Interviewer: The target is a bacterial DinB-like domain-containing protein: MLASLPYADLVGAQDPLSLLASTPTRIAALVRGWDARRWAGTYAPGKWTAAQLILHLAHDEIGWCNRVRLALTVEGYVVQPYDGARWVAQETPTDPETALAAYLALRRLNLTLYRRIPSDQRARPLPHPELGQISIDWILQTLAGHDLHHLRQLGP

The starting design is a 69-residue minibinder: NEEVEELQEEREELREDYNEEMNEALQEVEDSGGSSSAKAEEKQEIVEYFEAKLLTVYAYYQHRIRQAQ

A model of the two together, with the target as the first chain:
Amino acid sequence: MLASLPYADLVGAQDPLSLLASTPTRIAALVRGWDARRWAGTYAPGKWTAAQLILHLAHDEIGWCNRVRLALTVEGYVVQPYDGARWVAQETPTDPETALAAYLALRRLNLTLYRRIPSDQRARPLPHPELGQISIDWILQTLAGHDLHHLRQLGP
Amino acid sequence: NEEVEELQEEREELREDYNEEMNEALQEVEDSGGSSSAKAEEKQEIVEYFEAKLLTVYAYYQHRIRQAQ
Repeated sequence: MLASLPYADLVGAQDPLSLLASTPTRIAALVRGWDARRWAGTYAPGKWTAAQLILHLAHDEIGWCNRVRLALTVEGYVVQPYDGARWVAQETPTDPETALAAYLALRRLNLTLYRRIPSDQRARPLPHPELGQISIDWILQTLAGHDLHHLRQLGP
Repeated sequence: NEEVEELQEEREELREDYNEEMNEALQEVEDSGGSSSAKAEEKQEIVEYFEAKLLTVYAYYQHRIRQAQ
């Protein structure tokens, strides 16, 4: 049984690849010209600063998108979990411009890969020790929704 | 270097602002009607909240100063 989609409501019927191509531009435009006070802002008490949110986005380009590569190149690949909150804690403080540049550059590279993957390969089951069965399609849809989720947290 | 000096002044001013805001928030909890243990827990959350802001300010200005040199 394939795992449920955590951002199904946000993504809806939208094409995940179209979202993955557009959301980095929307995020970059939103934070253009932000000063230190804006980057230190939080969407609610006890939540990450905006700088930590951008770092988290960059981390997920590293972690989730590398899983796509391993799924394509490693026989019998099982997804390895990681703790995003612990990654952010370990790498705080990281300046937001470095994190944003990494997120943007990695997304450009990753889209080049994603657009080439045949649909039958994207649909193949991938074991995840905590979620059960996922797929590359599941990863792409989830990452697109994840962008939309954090875009709302960065907004006014 | 004028740019570096300006960035250092901006960083110090913002650090002072956040420390003042934190102290005000801590005092507000102290003046509240909660139990001693509830106040201690709430104060810890306030310290962690402002610590994240101060670390963000540090990283932002460290990067900007490095670029200006």

How does it sit?

Designer: On two helices. From the first, Leu14 and Tyr18 lie against the target's Ala36, Arg37 and Ala40, while Asp17 and Glu21 form salt bridges to that arginine. The second runs across the target's Trp39, Thr49 and the stretch from Thr92 to Glu97. All structures and binding outcomes here are predictions, with no measurements behind them.

Interviewer: Take tyrosine in place of Asp17, asparagine in place of Glu21 and methionine in place of Tyr60. The acids pair with target Arg37, and Tyr60 rests on target Asp35, Ala36 and Trp39. Does this improve predicted binding?

Designer: No, it makes it far worse, with no reliable placement on the target. Losing both salt bridges and an aromatic ring together probably removes too much support.

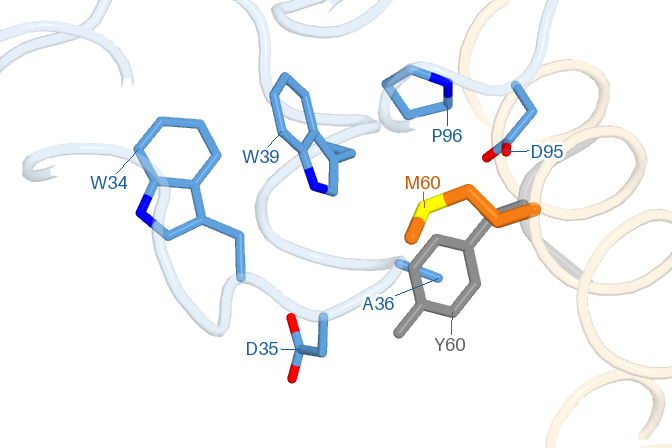
Methionine in place of Tyr60 near target Ala36 and Trp39, with the old side chain gray, the new one orange and target residues blue. Only one of the repeated predictions is pictured each time, with dashes for its possible hydrogen bonds; the text counts only contacts that most of the models share.

Interviewer: Now glutamine in place of Leu55, valine in place of Thr56 and tryptophan in place of Tyr60. Leu55 touches target Thr92 and Pro93; Thr56 sits on target Trp39, Ala40 and Ala51 and hydrogen-bonds to Thr49. Where does this variant land?

Designer: Above the start in predicted binding, so it becomes the parent sequence. Gln55 keeps target Pro93, Val56 trades the hydrogen bond for packing, and Trp60 also reaches target Pro96. Binder Arg64 gains salt bridges to target Asp95 and Glu97. Better nonpolar fit may help, but the credit can't be divided.

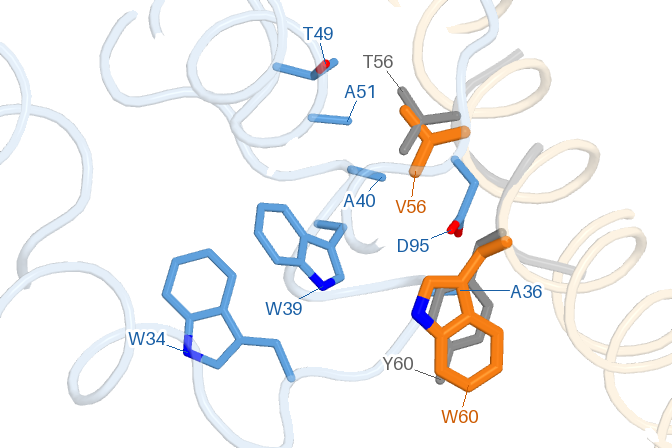
Tryptophan in place of Tyr60 and valine in place of Thr56, near target Trp39 and Ala40.

Interviewer: Would lysine in place of Arg15 and threonine in place of Val47, both lacking steady target contacts, hurt the modelled grip?

Designer: No, they would improve it, and both are carried forward. Neither new residue holds the target, so contacts don't explain the gain.

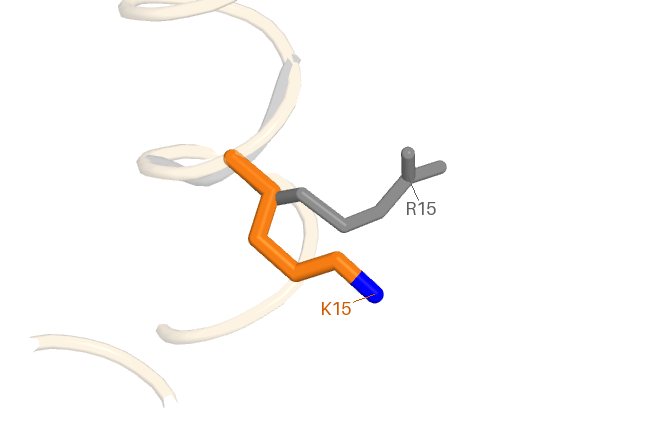
Lysine in place of Arg15, with no target residue close enough to draw.

Interviewer: Tyr18 lies on target Ala40, and His63 on target Asp95. What happens to predicted affinity with serine in place of Tyr18 and asparagine in place of His63?

Designer: It falls sharply, and the binder finds no dependable pose. Serine is probably too small to cover that alanine, though Asn63 may contribute.

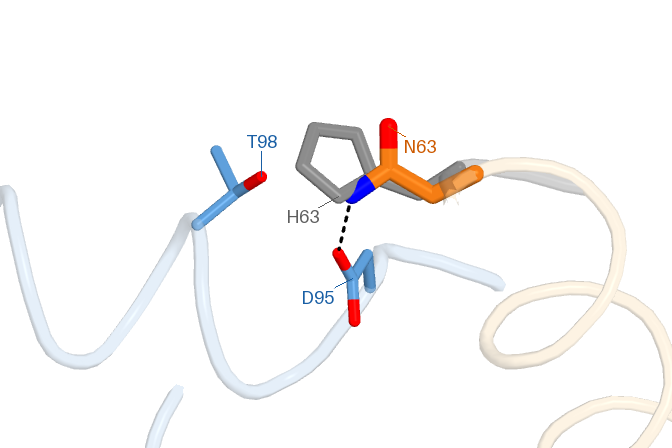
Asparagine in place of His63, near target Asp95 and Thr98.

Interviewer: Consider arginine in place of Tyr18 and glycine in place of Trp60, the rings over target Ala40 and Trp39 respectively. A weaker or stronger partner?

Designer: Much weaker, the predictions suggest, and its placement is uncertain. Glycine offers no side chain to pack, and the new arginine could repel target Arg37.

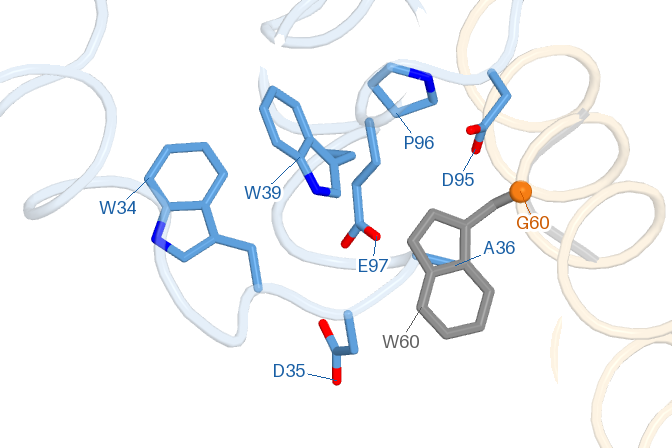
Glycine in place of Trp60, laid onto the earlier design's pose near target Trp39 and Pro96.

Interviewer: Next, arginine in place of Glu9, which has no steady target contact, and alanine in place of His63, against target Asp95. Does that undermine the parent's predicted binding?

Designer: No, it builds on it, giving a new parent. Ala63 still meets target Asp95, binder Arg64 now packs against target Glu97, and Arg9 stays out of contact. A small residue may give the neighboring arginine room, though either substitution could be responsible.

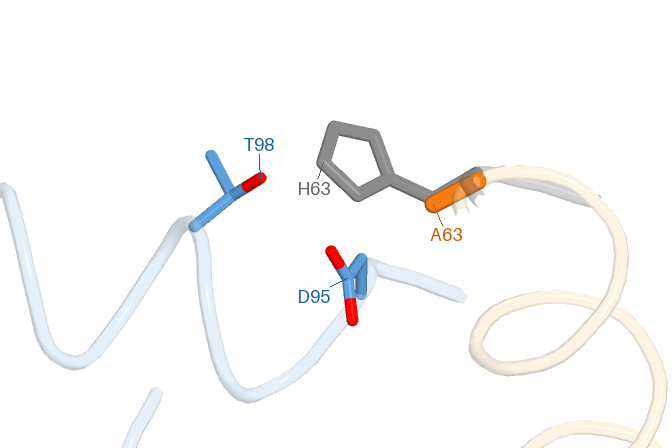
Alanine in place of His63, near target Asp95 and Thr98.

Interviewer: Ala52 grazes target Thr49, and Val57 has no lasting contact. Do isoleucine in place of Ala52 and alanine in place of Val57 improve computed binding?

Designer: No, they're roughly neutral, so the parent stays. Ile52 brushes target Thr49, Gln52 and Thr92, and Ala57 brushes target Ala36. Hydrogen bonds gained elsewhere may be offset by lost packing.

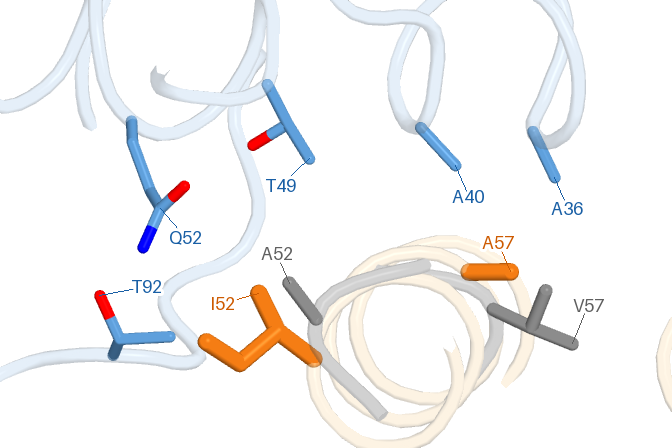
Isoleucine in place of Ala52 and alanine in place of Val57, near target Thr49 and Ala36.

Interviewer: Take glycine in place of the binder's Ser36, alanine in place of Val57 and lysine in place of Arg64. Only Arg64 holds the target, at Asp95 and Glu97. Where does this land?

Designer: Far below the parent in predicted binding. Lys64 bridges to target Glu97 instead of Asp95, Ala57 skims target Ala36, and Gly36 makes no steady contact. Glycine might loosen the start of the second helix, but the cause is unclear.

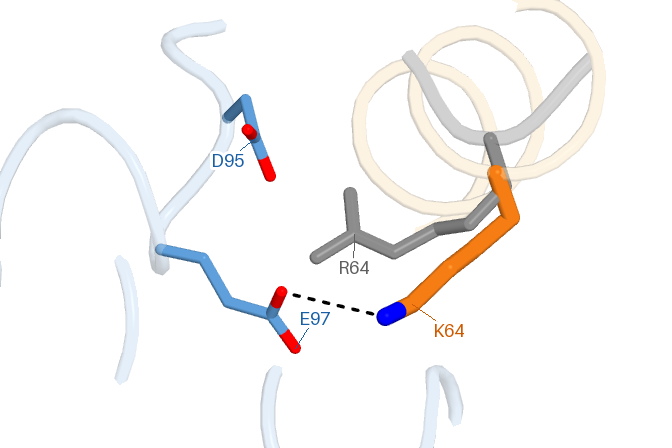
Lysine in place of Arg64, near target Asp95 and Glu97.

Interviewer: Would lysine in place of Arg64 hurt the modelled grip alongside isoleucine in place of Ala52 and lysine in place of Glu48, a residue without steady target contact?

Designer: No, binding should hold steady, and the parent is retained. Lys64 again pairs with target Glu97, Ile52 makes glancing contacts, and Lys48 stays clear. So lysine at 64 seems unlikely to explain the previous drop alone.

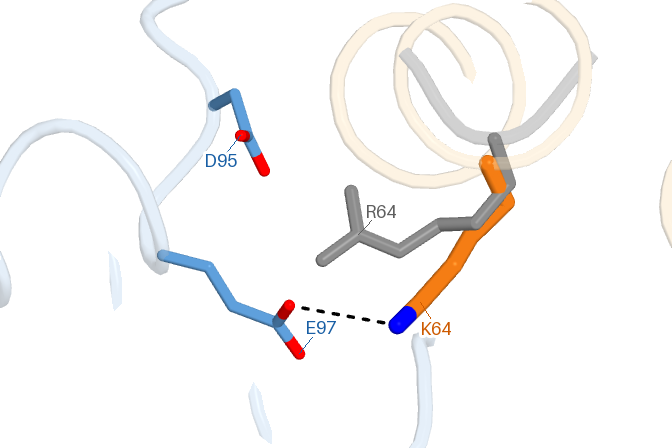
Lysine in place of Arg64, beside the target's Asp95 and Glu97.

Interviewer: Asp17 pairs with target Arg37, and Lys53 packs against target Ala40 and hydrogen-bonds to its backbone. What happens to predicted affinity with glutamate in place of Asp17, tyrosine in place of Lys53 and lysine in place of Arg64?

Designer: It falls steeply, leaving no trustworthy pose. Since Lys64 can be tolerated, I suspect a ring crowding the backbone contact or a longer acid misplacing the salt bridge.

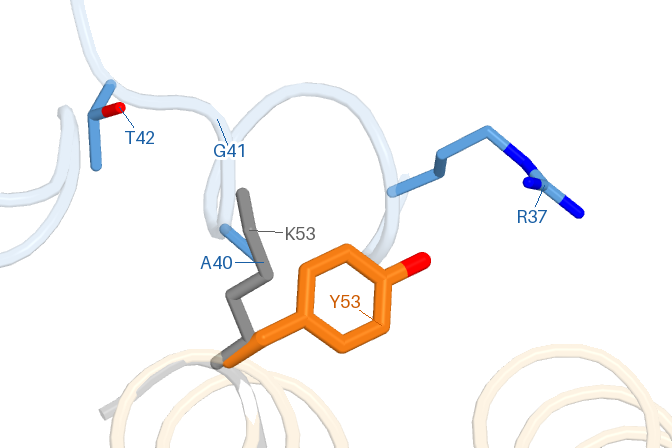
Tyrosine in place of Lys53, near target Ala40, Gly41 and Thr42.

Interviewer: Now methionine in place of Gln55, lysine in place of Ala63 and tyrosine in place of Arg64. The old residues meet target Pro93, Asp95 and both acids, respectively. Weaker or stronger?

Designer: Weaker, by prediction. Met55 shifts to target Thr92, Lys63 bridges to target Asp95 and Glu97, and Tyr64 hydrogen-bonds to Glu97. Exposed salt bridges compete with water, so these may not repay the contacts given up.

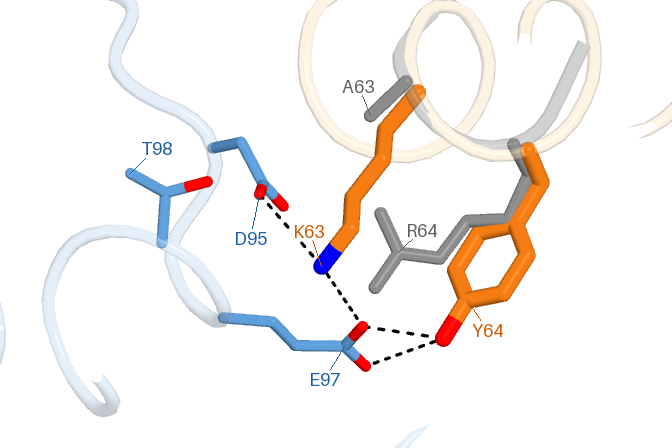
Lysine in place of Ala63 and tyrosine in place of Arg64, near target Asp95 and Glu97.

Interviewer: The binder's Tyr49 rests on target Thr42, and Tyr58 on target Pro93. Do alanine in place of Tyr49, isoleucine in place of Ala52 and glycine in place of Tyr58 undermine predicted binding?

Designer: No, they build on it, and this becomes the parent. Ala49 and Gly58 leave the interface, while Ile52 lightly touches target Thr49, Gln52 and Thr92. The contacts don't account for the gain, but both tyrosines look dispensable. Ile52 also appears in neutral variants, so it can't simply take the credit.

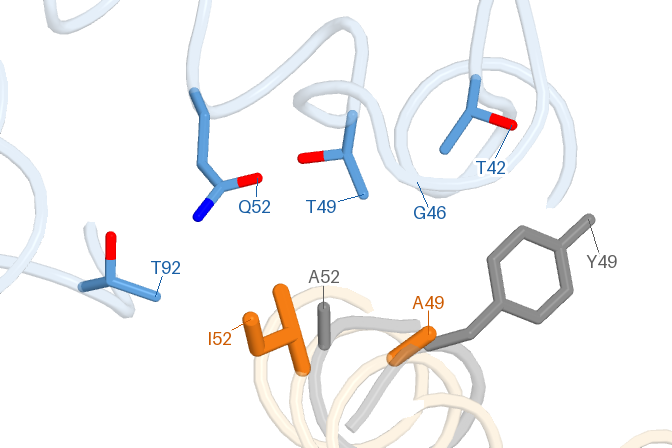
Isoleucine in place of Ala52 and alanine in place of Tyr49, near target Thr42 and Thr49.

Interviewer: Take alanine in place of Ile52, serine in place of Ala59 and methionine in place of Trp60. Besides Ile52's light contacts, Ala59 meets target Pro93, and Trp60 covers target Asp35, Ala36, Trp39 and Pro96, now with a hydrogen bond to Glu97. Does predicted binding improve?

Designer: No, it gets far worse. Ala52 only grazes target Thr49, Ser59 keeps Pro93, and Met60 loses Asp35 and Glu97. Binder Leu14 and Tyr61 also leave target Ala36, and binder Asp17 loses its salt bridge. A flexible chain may seat the helices less well than a ring, though methionine isn't isolated here.

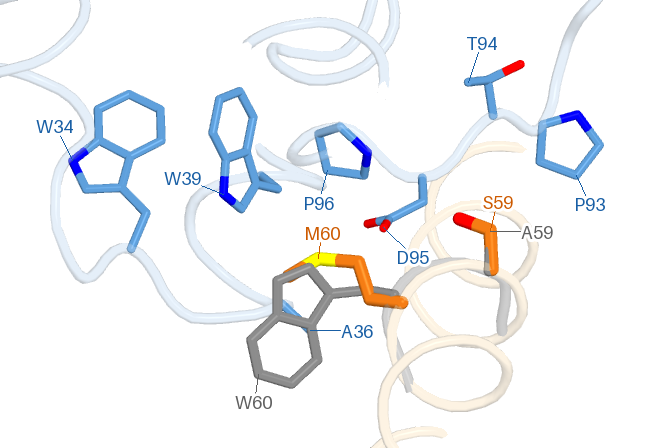
Methionine in place of Trp60 and serine in place of Ala59, near target Trp39 and Pro93.

Interviewer: Where does lysine in place of the binder's Ser37, with alanine in place of Gln44, land? Neither old residue steadily touches the target.

Designer: On par in predicted binding, so nothing is carried forward. Both remain off the interface, which probably explains the tolerance.

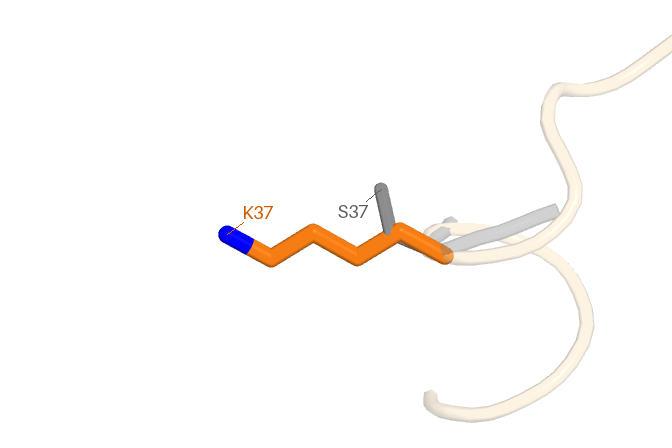
Lysine in place of Ser37, with no target residue within drawing range.

Interviewer: Would glutamine in place of Tyr18, valine in place of Glu21 and threonine in place of Tyr61 hurt the modelled grip? The originals meet target Ala40, Arg37 and Ala36, respectively.

Designer: Yes, they would weaken it. Gln18 and Val21 lose contact, and Thr61 only skims its alanine. Less coverage of this target helix and a missing salt bridge are the likely costs.

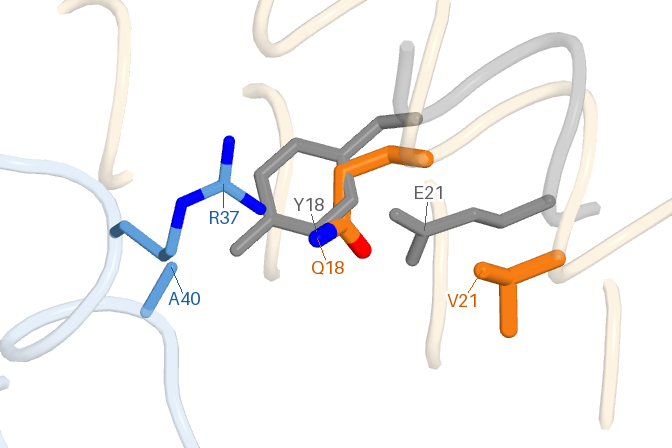
Glutamine in place of Tyr18 and valine in place of Glu21, near target Arg37 and Ala40.

Interviewer: Leu14 lies against target Ala36 and Arg37, and Lys53 against target Ala40. What happens to predicted affinity with alanine in place of Leu14 and serine in place of Lys53?

Designer: It drops a long way. Ala14 no longer reaches the target, and Ser53 keeps the backbone hydrogen bond but loses the packing. That suggests the longer carbon chains matter at one or both positions.

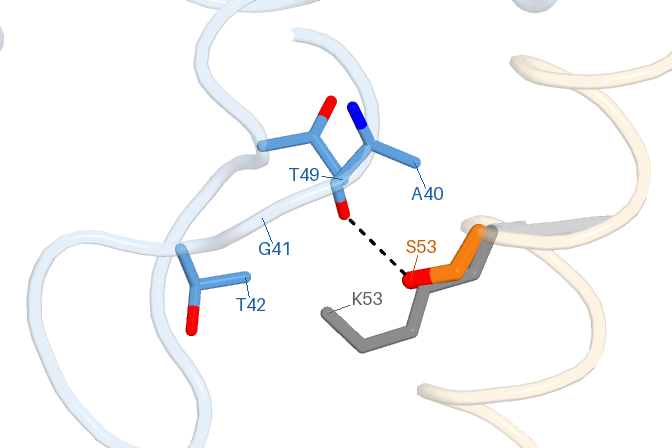
Serine in place of Lys53, near target Ala40 and Thr42.

Interviewer: Consider proline in place of Glu2, isoleucine in place of Val56 and tyrosine in place of Trp60. Glu2 is off the interface, while the others both touch target Trp39. Weaker or stronger?

Designer: Apparently neither, in the predictions, and the parent stays. Pro2 makes no contact, and Ile56 exchanges target Trp39 for Pro93. Tyr60 preserves the packing without the Glu97 hydrogen bond, so similar side chains seem adequate here.

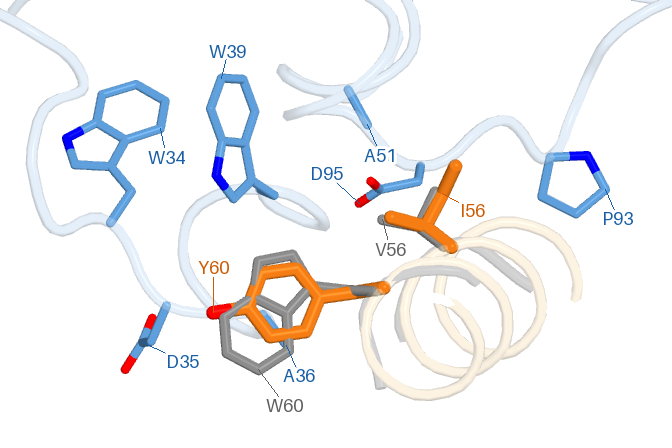
Tyrosine in place of Trp60 and isoleucine in place of Val56, near target Trp39 and Pro93.

Interviewer: Take glutamine in place of Glu10, which lacks target contact, phenylalanine in place of Tyr18, over target Ala40, and tyrosine in place of Trp60, over target Trp39. Does that undermine predicted binding?

Designer: No, it keeps pace without displacing the parent. Gln10 stays clear, Phe18 adds packing on target Arg37, and Tyr60 gives up target Pro96 and Glu97. The rings seem to matter more than their polar groups.

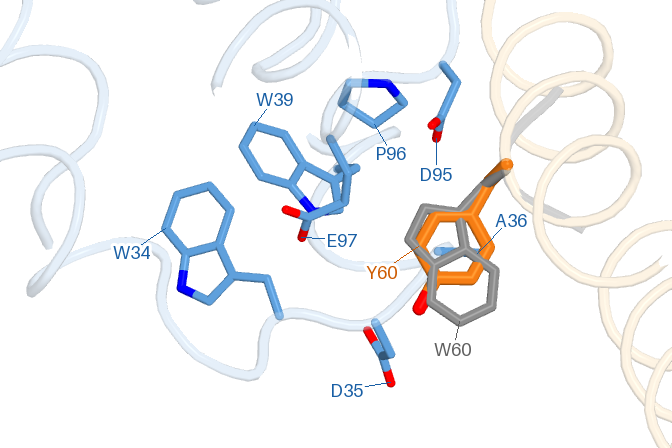
Tyrosine in place of Trp60, near target Ala36, Trp39 and Pro96.

Interviewer: Which design comes out best overall?

Designer: The parent that introduces Ala49, Ile52 and Gly58, while carrying Arg9, Lys15, Thr47, Gln55, Val56, Trp60 and Ala63. Its modelled interface is confident, and it is predicted to bind far better than the start.

Its sequence is: NEEVEELQREREELKEDYNEEMNEALQEVEDSGGSSSAKAEEKQEITEAFEIKLQVVGAWYQARIRQAQ

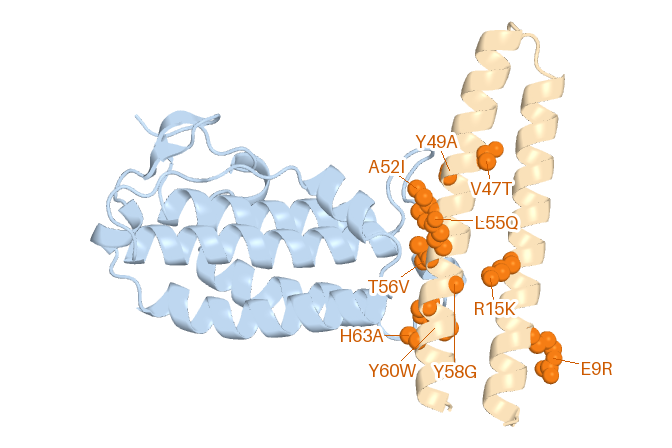
The final complex, with the target pale blue, the binder pale orange and side chains that differ from the start as orange spheres.

Interviewer: What does this target want from a binder?

Designer: The predictions favor covering the target's helix from Ala36 to Ala40. On the binder, that means leucine at 14, aromatic rings at 18 and 61, lysine at 53 for packing and a backbone hydrogen bond, and acids at 17 and 21 facing target Arg37. They favor valine or isoleucine at 56 and tryptophan or tyrosine at 60, with Gln55 and Ala59 against target Pro93 and a small Ala63 against target Asp95.

Since the substitutions come in groups, these preferences are inferences. The predictions argue against shrinking the main packing residues, dropping the rings at 18 or 60, or removing the acids, and extra salt bridges to target Asp95 and Glu97 are no guarantee of a gain.